The target is a Fis family transcriptional regulator from Caballeronia: MSTTIPFGRSAQAAQKRLTKAQLLPIPRAVADELALLAHLSLEALRAGASDIAPAQQLAEVMLISAFLAEAGHGHFPEDALFDTDAMMARIFDGGQRSGRWCVDLEEFDQLAAMVSLYDYQLRRATLGALTDASVRFERFKSGEPYRSLQRRRA

The starting design is a 70-residue minibinder: SNFSEEEEKEVAEYLLERVKEIAEKNGRIPDREDFGKLFREFYKEYGDEFVNEVILVLIDKVPDKGIRKR

This is the structural model for those sequences.
Amino acid sequence: MSTTIPFGRSAQAAQKRLTKAQLLPIPRAVADELALLAHLSLEALRAGASDIAPAQQLAEVMLISAFLAEAGHGHFPEDALFDTDAMMARIFDGGQRSGRWCVDLEEFDQLAAMVSLYDYQLRRATLGALTDASVRFERFKSGEPYRSLQRRRA
Amino acid sequence: SNFSEEEEKEVAEYLLERVKEIAEKNGRIPDREDFGKLFREFYKEYGDEFVNEVILVLIDKVPDKGIRKR
């Protein structure tokens, strides 16, 4: 009787060796630029954006932040996630109809809390965690479901 | 309102310089409160519509777009 020995390592262990760089912190310049983009996008919605890009950016922030929280970086309460998803749907629908993507004061405060969480997560997460979250985001955009959240389209 | 592209770019550069100044002072990019104060100044000085266009110019210029889009 031959025994299957895990000589040589699991695929997971080999993958971790090949991605040593992913254990490093997110480079400060990258984290700062991503946080800046999120803060600018939020301000554009306060003023009422004439373009969809700020709303698209914040929908991405919502999902990346949720994925980072699932990976152990910060906390994104499930109720807040669903409320934010519904808010994003309203913003996209309103902008599609009127050409103006905007939020009221309560919506601004909720999104600002999300952007603050995202900023915090970027300073604490590893490059690997951000990479994994980004891959999950691309899969979601391509059709992979996540907690009944709706995909946003241009 | 009738805004020149050059004015939008000039004010966008100025806004970015203010962001860098705040970041150097704080040792990190401005937080929500810092941005709130900064944008209130800009909205008061330049008006809502102009500042919104300035913000869109800055969003197009942020160098990390390639990383974000991946």

The site is largely helical. Target Leu36, Leu37 and Leu40 form a hydrophobic patch, bordered by Asp32, Glu33, His39 and Glu43. The binder covers it with Phe35 and Phe39 from helix 2, Ile55, Leu58, Ile59 and Val62 from helix 3, and Ile29 from a loop. All structures and outcomes here are computed, with nothing measured in an assay. Each variant is built on, and compared with, the best design so far, called the incumbent.

Variant p.Leu15Phe alters binder helix 1, where the leucine has no consistent contact with the target. The prediction is a large improvement on the starting design. Phe15 packs against target Leu40, suggesting that the larger ring reaches hydrophobic surface that leucine cannot. Elsewhere, binder Arg32 gains a salt bridge to target Asp109 and binder Tyr43 settles against target Glu43, while binder Ile29 leaves target Ala35. This variant becomes the incumbent.

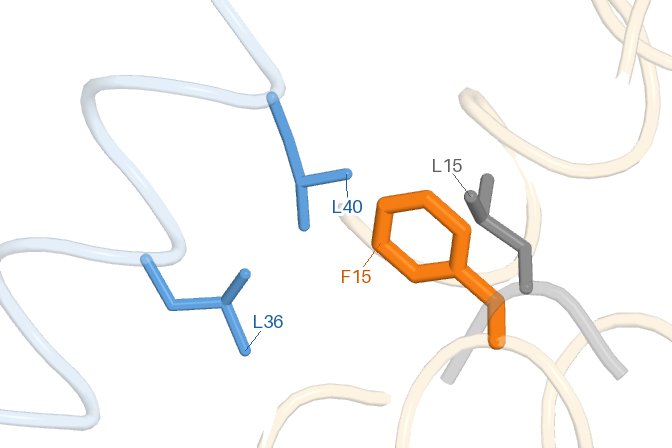
The p.Leu15Phe replacement beside target Leu36 and Leu40, with the old side chain in gray, the new one in orange and target residues in blue. Each close-up shows one of several predicted models, with close polar atoms joined by dashes; the description keeps to bonds found in a majority of the models.

Variant p.Lys9Glu reverses a charge on helix 1, at a lysine that does not engage the target. The modelled interaction is essentially unaffected. Glu9 makes no lasting contact either, which probably explains the tolerance, although binder Ile29 regains target Ala35. The replacement is not kept.

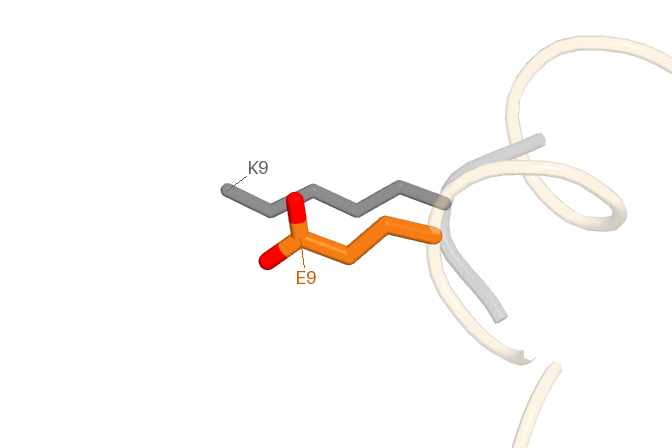
The p.Lys9Glu replacement, with no target residue near enough to draw.

Variant p.Ile67Leu + p.Arg68Lys makes conservative changes at the end of helix 3. Ile67 has no regular partner, and Arg68, which met target Gln57 and Glu60 in the starting design, only grazes target Ser134 and Glu138 in the incumbent. Carrying both replacements, the binder is predicted to bind about as well as before. Leu67 rests on target Val30, and Lys68 lies against target Leu34 and forms a salt bridge with Glu60. These peripheral contacts bring no evident net benefit, and the incumbent stands.

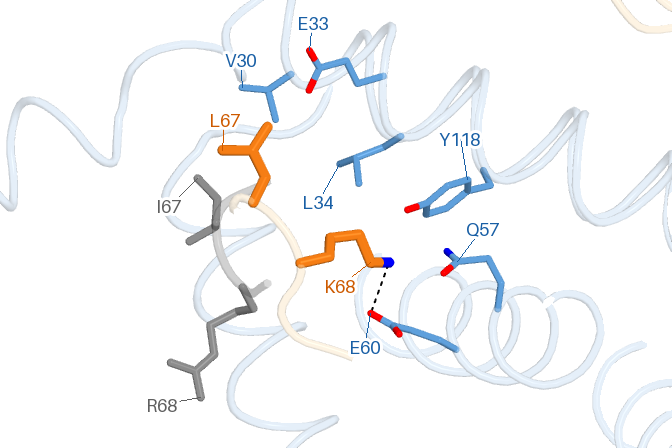
The p.Ile67Leu + p.Arg68Lys replacements near target Val30, Leu34 and Glu60, with the old binder laid onto the new pose.

In p.Phe15Ile + p.Gly27Gln + p.Phe35Asn, the outgoing Phe15 touches target Leu40, Phe35 touches target Leu36 and His39, and the loop glycine has no consistent partner. This variant is expected to bind far less avidly than the incumbent and is set aside. No reliable binding arrangement emerges, so new contacts cannot be assigned. Removing two aromatic rings from the hydrophobic patch is a plausible cause, but the effects of the three replacements cannot be separated.

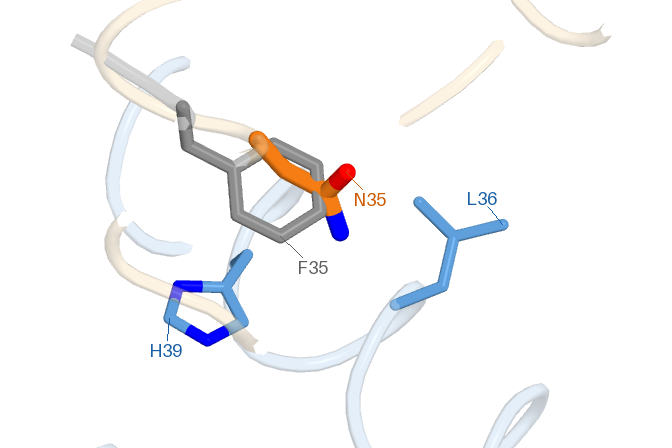
The p.Phe35Asn replacement beside target Leu36 and His39, with the variant laid onto the earlier design's pose.

Variant p.Asp31Glu + p.Tyr43Gln changes a loop aspartate that brushes target His39 and a helix 2 tyrosine that both packs against and hydrogen-bonds to target Glu43. The computed result is a large regression. Glu31 has no stable contact, Gln43 only skims target Ala47, and the binder shifts. It picks up some hydrophobic contacts, but binder Phe15, Arg32 and Ile55 lose target Leu40, Asp109 and Glu43, respectively. The tyrosine may hold the binder in register in a way that flexible glutamine cannot, though the loop change may also contribute. Neither is kept.

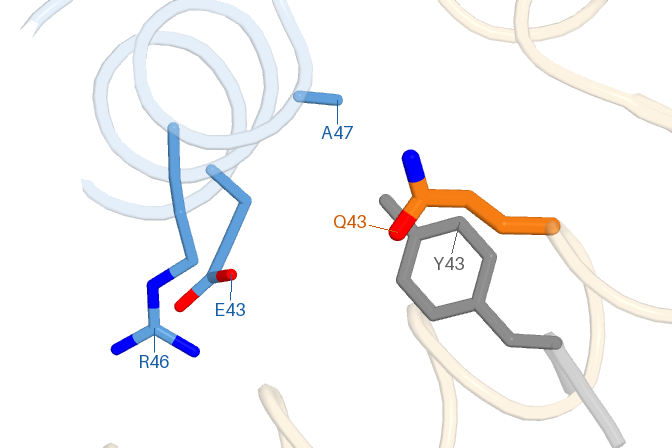
The p.Tyr43Gln replacement with target Glu43, Arg46 and Ala47.

In p.Ile29Glu + p.Ile55Leu + p.Arg68Lys, the original Ile29 lies against target Asp32, Ile55 contacts target Leu40, Glu43 and Ala44, and Arg68 makes only glancing contacts. The predicted interaction suffers greatly. Glu29 reaches target Arg123 but puts a negative charge beside Asp32. Leu55 keeps target Glu43 and Ala44 but loses Leu40, and the salt bridge from binder Arg32 also goes. Charge repulsion and a poorer fit over the patch could each be responsible, and the incumbent is retained.

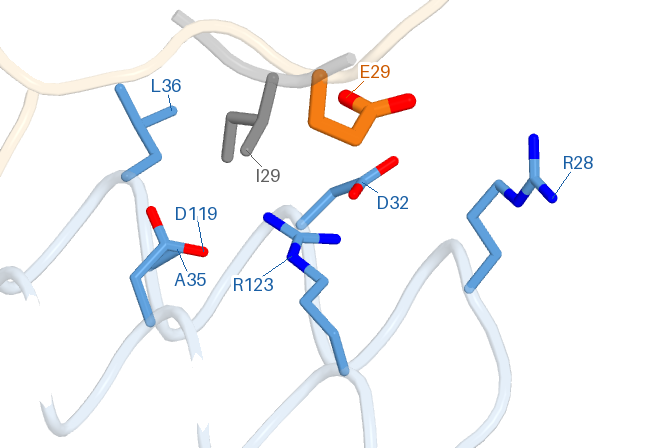
The p.Ile29Glu replacement among target Asp32, Ala35, Leu36, Asp119 and Arg123.

Variant p.Gly27Tyr + p.Phe39Met replaces the noncontacting loop glycine and a helix 2 ring that spans target Leu40 and Glu43. With this pair, the design is predicted to be a much weaker binder and is not taken forward. Tyr27 finds no partner, and Met39 retains only Glu43. Binder Ile55 also loses target Leu40, and a new salt bridge from binder Arg28 to target Asp119 does not make up the difference. Thinner coverage of Leu40 is a likely cost, although the loop may also depend on the flexibility of glycine.

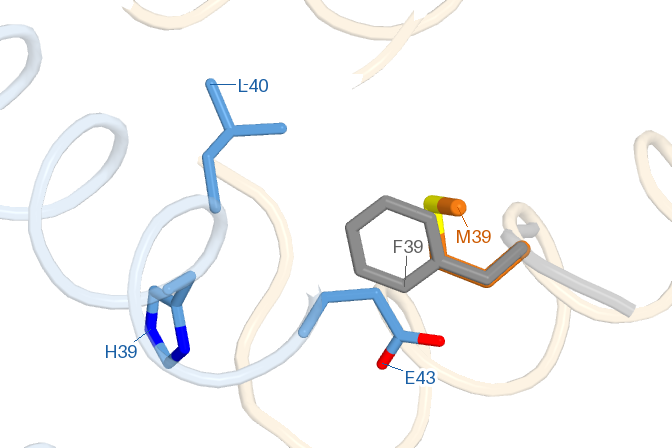
The p.Phe39Met replacement with target His39, Leu40 and Glu43.

Variant p.Asn52Gly removes a helix 3 side chain that lightly touches target Ala47. It is expected to bind less avidly than the incumbent. Gly52 has no persistent contact, and nearby binder Ile55 comes off target Leu40. Glycine favors helices poorly, so it may loosen the segment that positions Ile55. Asn52 stays.

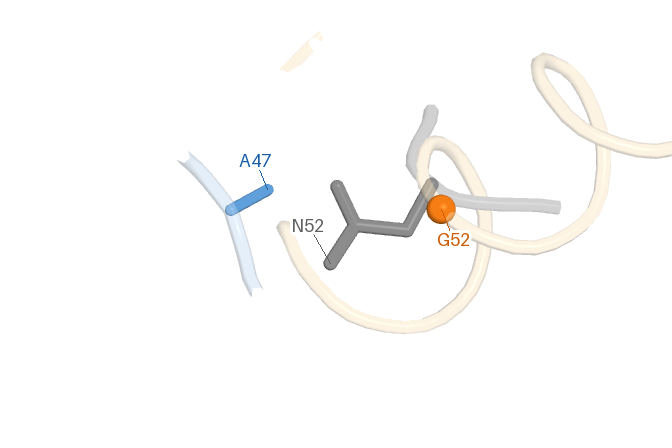
The p.Asn52Gly replacement beside target Ala47.

In p.Arg32His + p.Asn52Met + p.Arg70Tyr, the outgoing Arg32 on helix 2 pairs with target Asp109 and rests on Ala112, Asn52 grazes target Ala47, and terminal Arg70 has no fixed partner. The prediction is a regression from the incumbent. His32 keeps Ala112 without the salt bridge. Met52 meets target Ala44, Ala47 and Ala49, while Tyr70 lies against target Pro27, Val30 and Leu127 and makes a backbone hydrogen bond to Thr131. Binder Ile59, however, loses target Pro54. The losses may outweigh the added packing, but the contacts single out no cause. None of the replacements is kept.

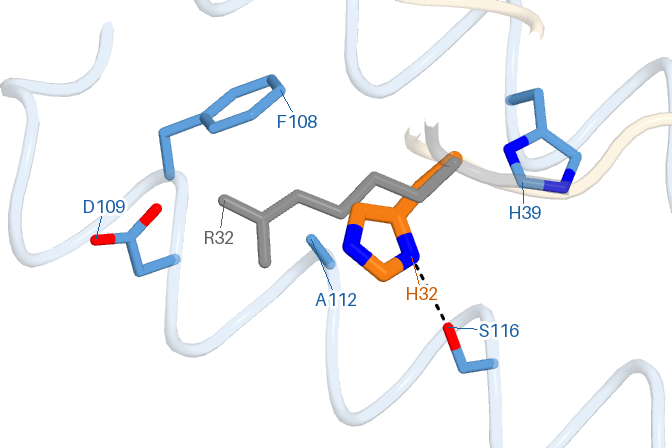
The p.Arg32His replacement near target His39, Asp109 and Ala112.

Variant p.Leu58Phe + p.Ile67Asn changes two helix 3 residues, of which Leu58 sits against target Leu40 and Ile67 has no regular contact. The modelled interaction suffers severely, and the variant is dropped. The binder cannot be placed with confidence, leaving no contacts to interpret. A ring at position 58 might crowd the interface, or asparagine might unsettle the end of the helix.

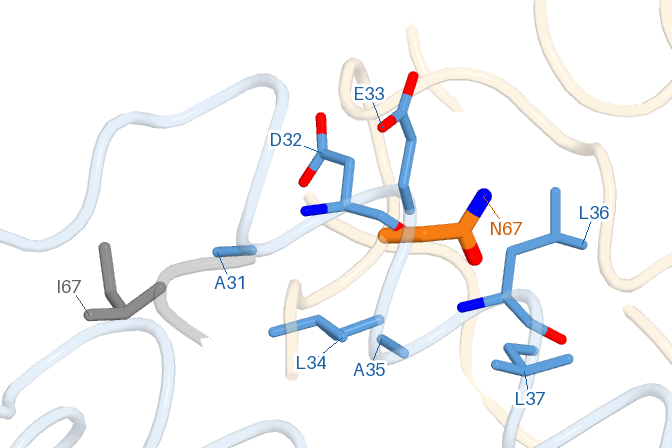
The p.Ile67Asn replacement near target Ala31 through Leu37, with the variant laid onto the earlier design's pose.

Variant p.Asn52Val puts a branched hydrophobic residue where asparagine brushes target Ala47. Carrying it, the binder is predicted to be about as strong as the incumbent. Val52 makes only faint contact with target Ala47 and Gly48. The amide therefore seems dispensable, consistent with the glycine result arising from a looser backbone or the absence of a side chain. The incumbent is unchanged.

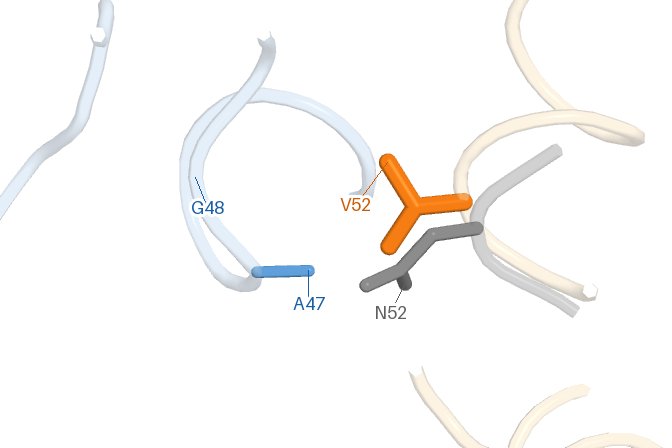
The p.Asn52Val replacement with target Ala47 and Gly48.

In p.Phe39Tyr + p.Asn52Ser + p.Arg68Glu, the original Phe39 packs against target Leu40 and Glu43, whereas Asn52 only skims target Ala47 and Arg68 only skims target Ser134 and Glu138. The variant is expected to bind far less avidly and is discarded. Its position on the target is too uncertain to define contacts. Burying a hydroxyl at position 39 could be costly, as could bringing Glu68 toward target glutamates, but neither effect is isolated.

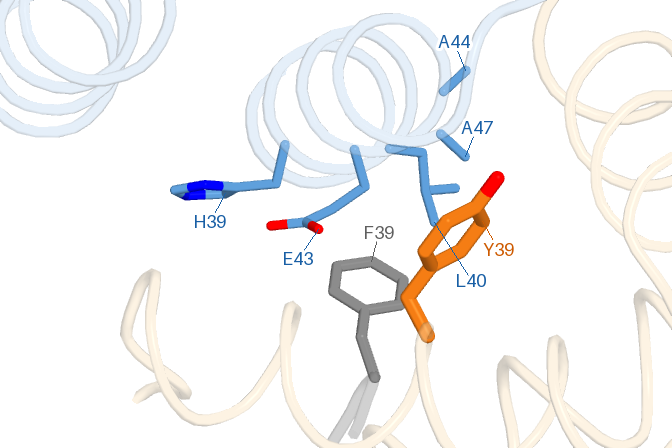
The p.Phe39Tyr replacement among target His39, Leu40, Glu43, Ala44 and Ala47.

Variant p.Leu58Met exchanges the leucine resting on target Leu40 for an unbranched side chain of similar size. The computed outcome is a regression. Met58 still touches Leu40, but binder Phe15 no longer does, and contacts gained by the binder loop at positions 27 to 29 do not compensate. The compact shape of leucine may be what lets positions 15 and 58 share that target residue. Leu58 is retained.

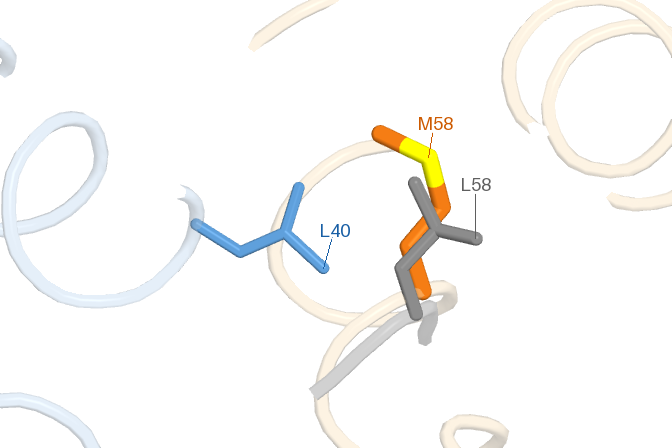
The p.Leu58Met replacement beside target Leu40.

Variant p.Arg32Leu + p.Pro63Ile replaces the arginine that contacts target Asp109 and Ala112, together with a helix 3 proline that just reaches target Glu33. The predicted interaction benefits. Leu32 gives up the salt bridge and packs against target His39 and Ala112, while Ile63 meets target Leu37 and Gln57. Binder Lys69 gains a salt bridge to target Glu33, although binder Asp60 moves near the like-charged target Asp51. Wider nonpolar packing probably helps, and removing proline may make the helix more regular. Neither replacement can be credited alone, and both pass into the new incumbent.

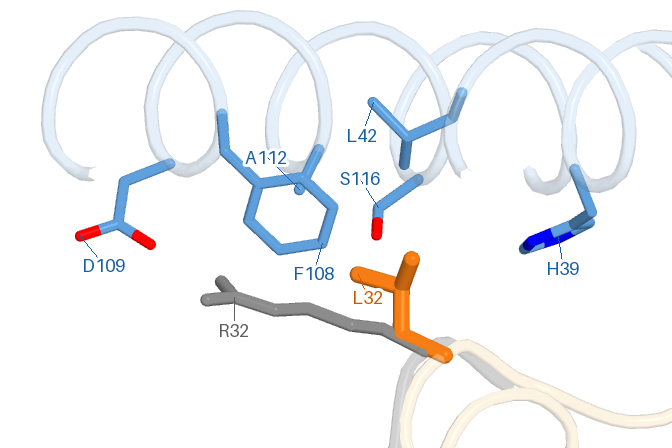
The p.Arg32Leu replacement among target His39, Leu42, Phe108, Asp109 and Ala112.

In p.Glu8Leu + p.Ile29Phe + p.Lys61Met, Glu8 and Lys61 have no steady partners on the target, while Ile29 touches target Asp32 and Ala35 in the current incumbent. With these replacements, the binder is predicted to be stronger. Phe29 keeps both contacts and adds target Leu36 and Arg123, whereas Leu8 and Met61 stay out of the interface. The broader ring is the most visible explanation, although the other replacements could act through the binder's own helices. All three are carried forward.

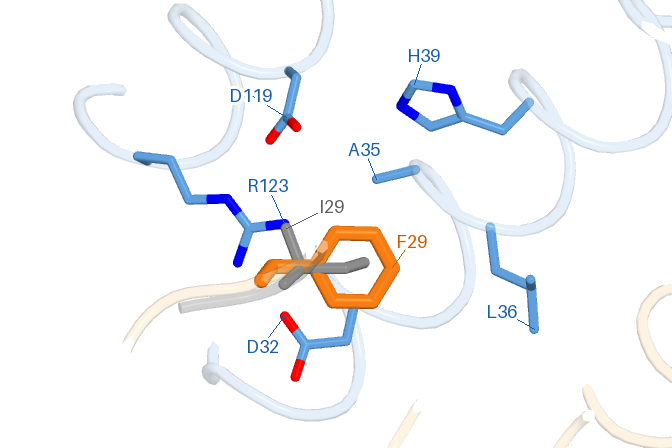
The p.Ile29Phe replacement with target Asp32, Ala35, Leu36 and Arg123.

Variant p.Phe35Ile replaces the helix 2 ring that lies across target Leu36 and His39. It is expected to bind less avidly than the incumbent and is not kept. The binder shifts, and Ile35 contacts target Glu33 instead. Binder Ile55, Ile59 and Val62 lose target Leu40, Leu37 and Leu36, respectively. Hydrophobicity alone appears insufficient here, and the size and flatness of the ring probably help to seat the whole binder.

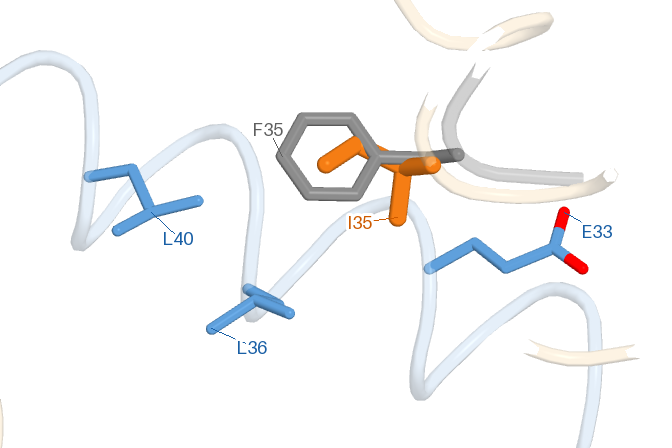
The p.Phe35Ile replacement near target Glu33, Leu36 and Leu40, with the old binder laid onto the new pose.

The best design overall carries p.Glu8Leu + p.Leu15Phe + p.Ile29Phe + p.Arg32Leu + p.Lys61Met + p.Pro63Ile. Its interface is modelled with confidence, and it is predicted to bind far better than the starting design.

Its sequence is: SNFSEEELKEVAEYFLERVKEIAEKNGRFPDLEDFGKLFREFYKEYGDEFVNEVILVLIDMVIDKGIRKR

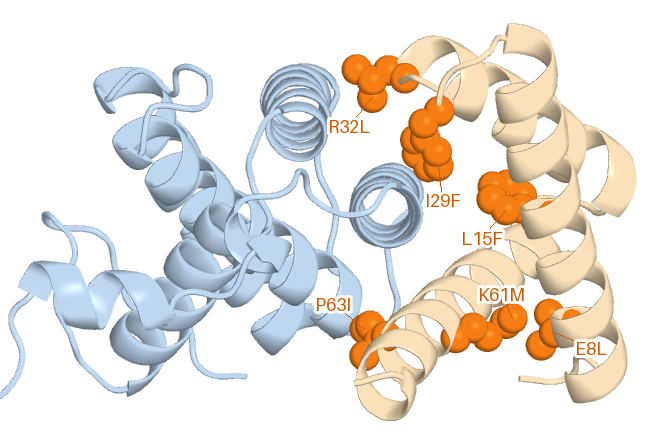
The final complex, with the target in pale blue, the binder in pale orange and side chains that differ from the start as orange spheres.

The predictions favor a binder that closely encloses target Leu40 and extends its hydrophobic packing over Leu36 and Leu37. Binder Phe15, Phe39, Ile55, Leu58 and Ile59 surround Leu40, while Phe29, Phe35, Val62 and Ile63 cover the neighboring leucines. Single replacements give the clearest support for phenylalanine at positions 15 and 35 and leucine at 58. Combined replacements suggest phenylalanine at 29 and 39, aliphatic side chains at 32 and 63, isoleucine at 55, and a tyrosine at 43 that hydrogen-bonds to target Glu43. At the margins, binder Leu56 rests on target Asp51 and Pro54, and binder Lys69 pairs with target Glu33.

The predictions disfavor glycine at binder position 52, methionine at 58 and variants that strip aromatic rings from the interface. With less certainty, they also argue against a negative charge beside target Asp32, a hydroxyl on binder Phe39 and a ring at 58. Variants that add contacts through binder positions 67, 68 and 70 show no computed gain, so well-fitted nonpolar side chains over the target's leucine patch take priority.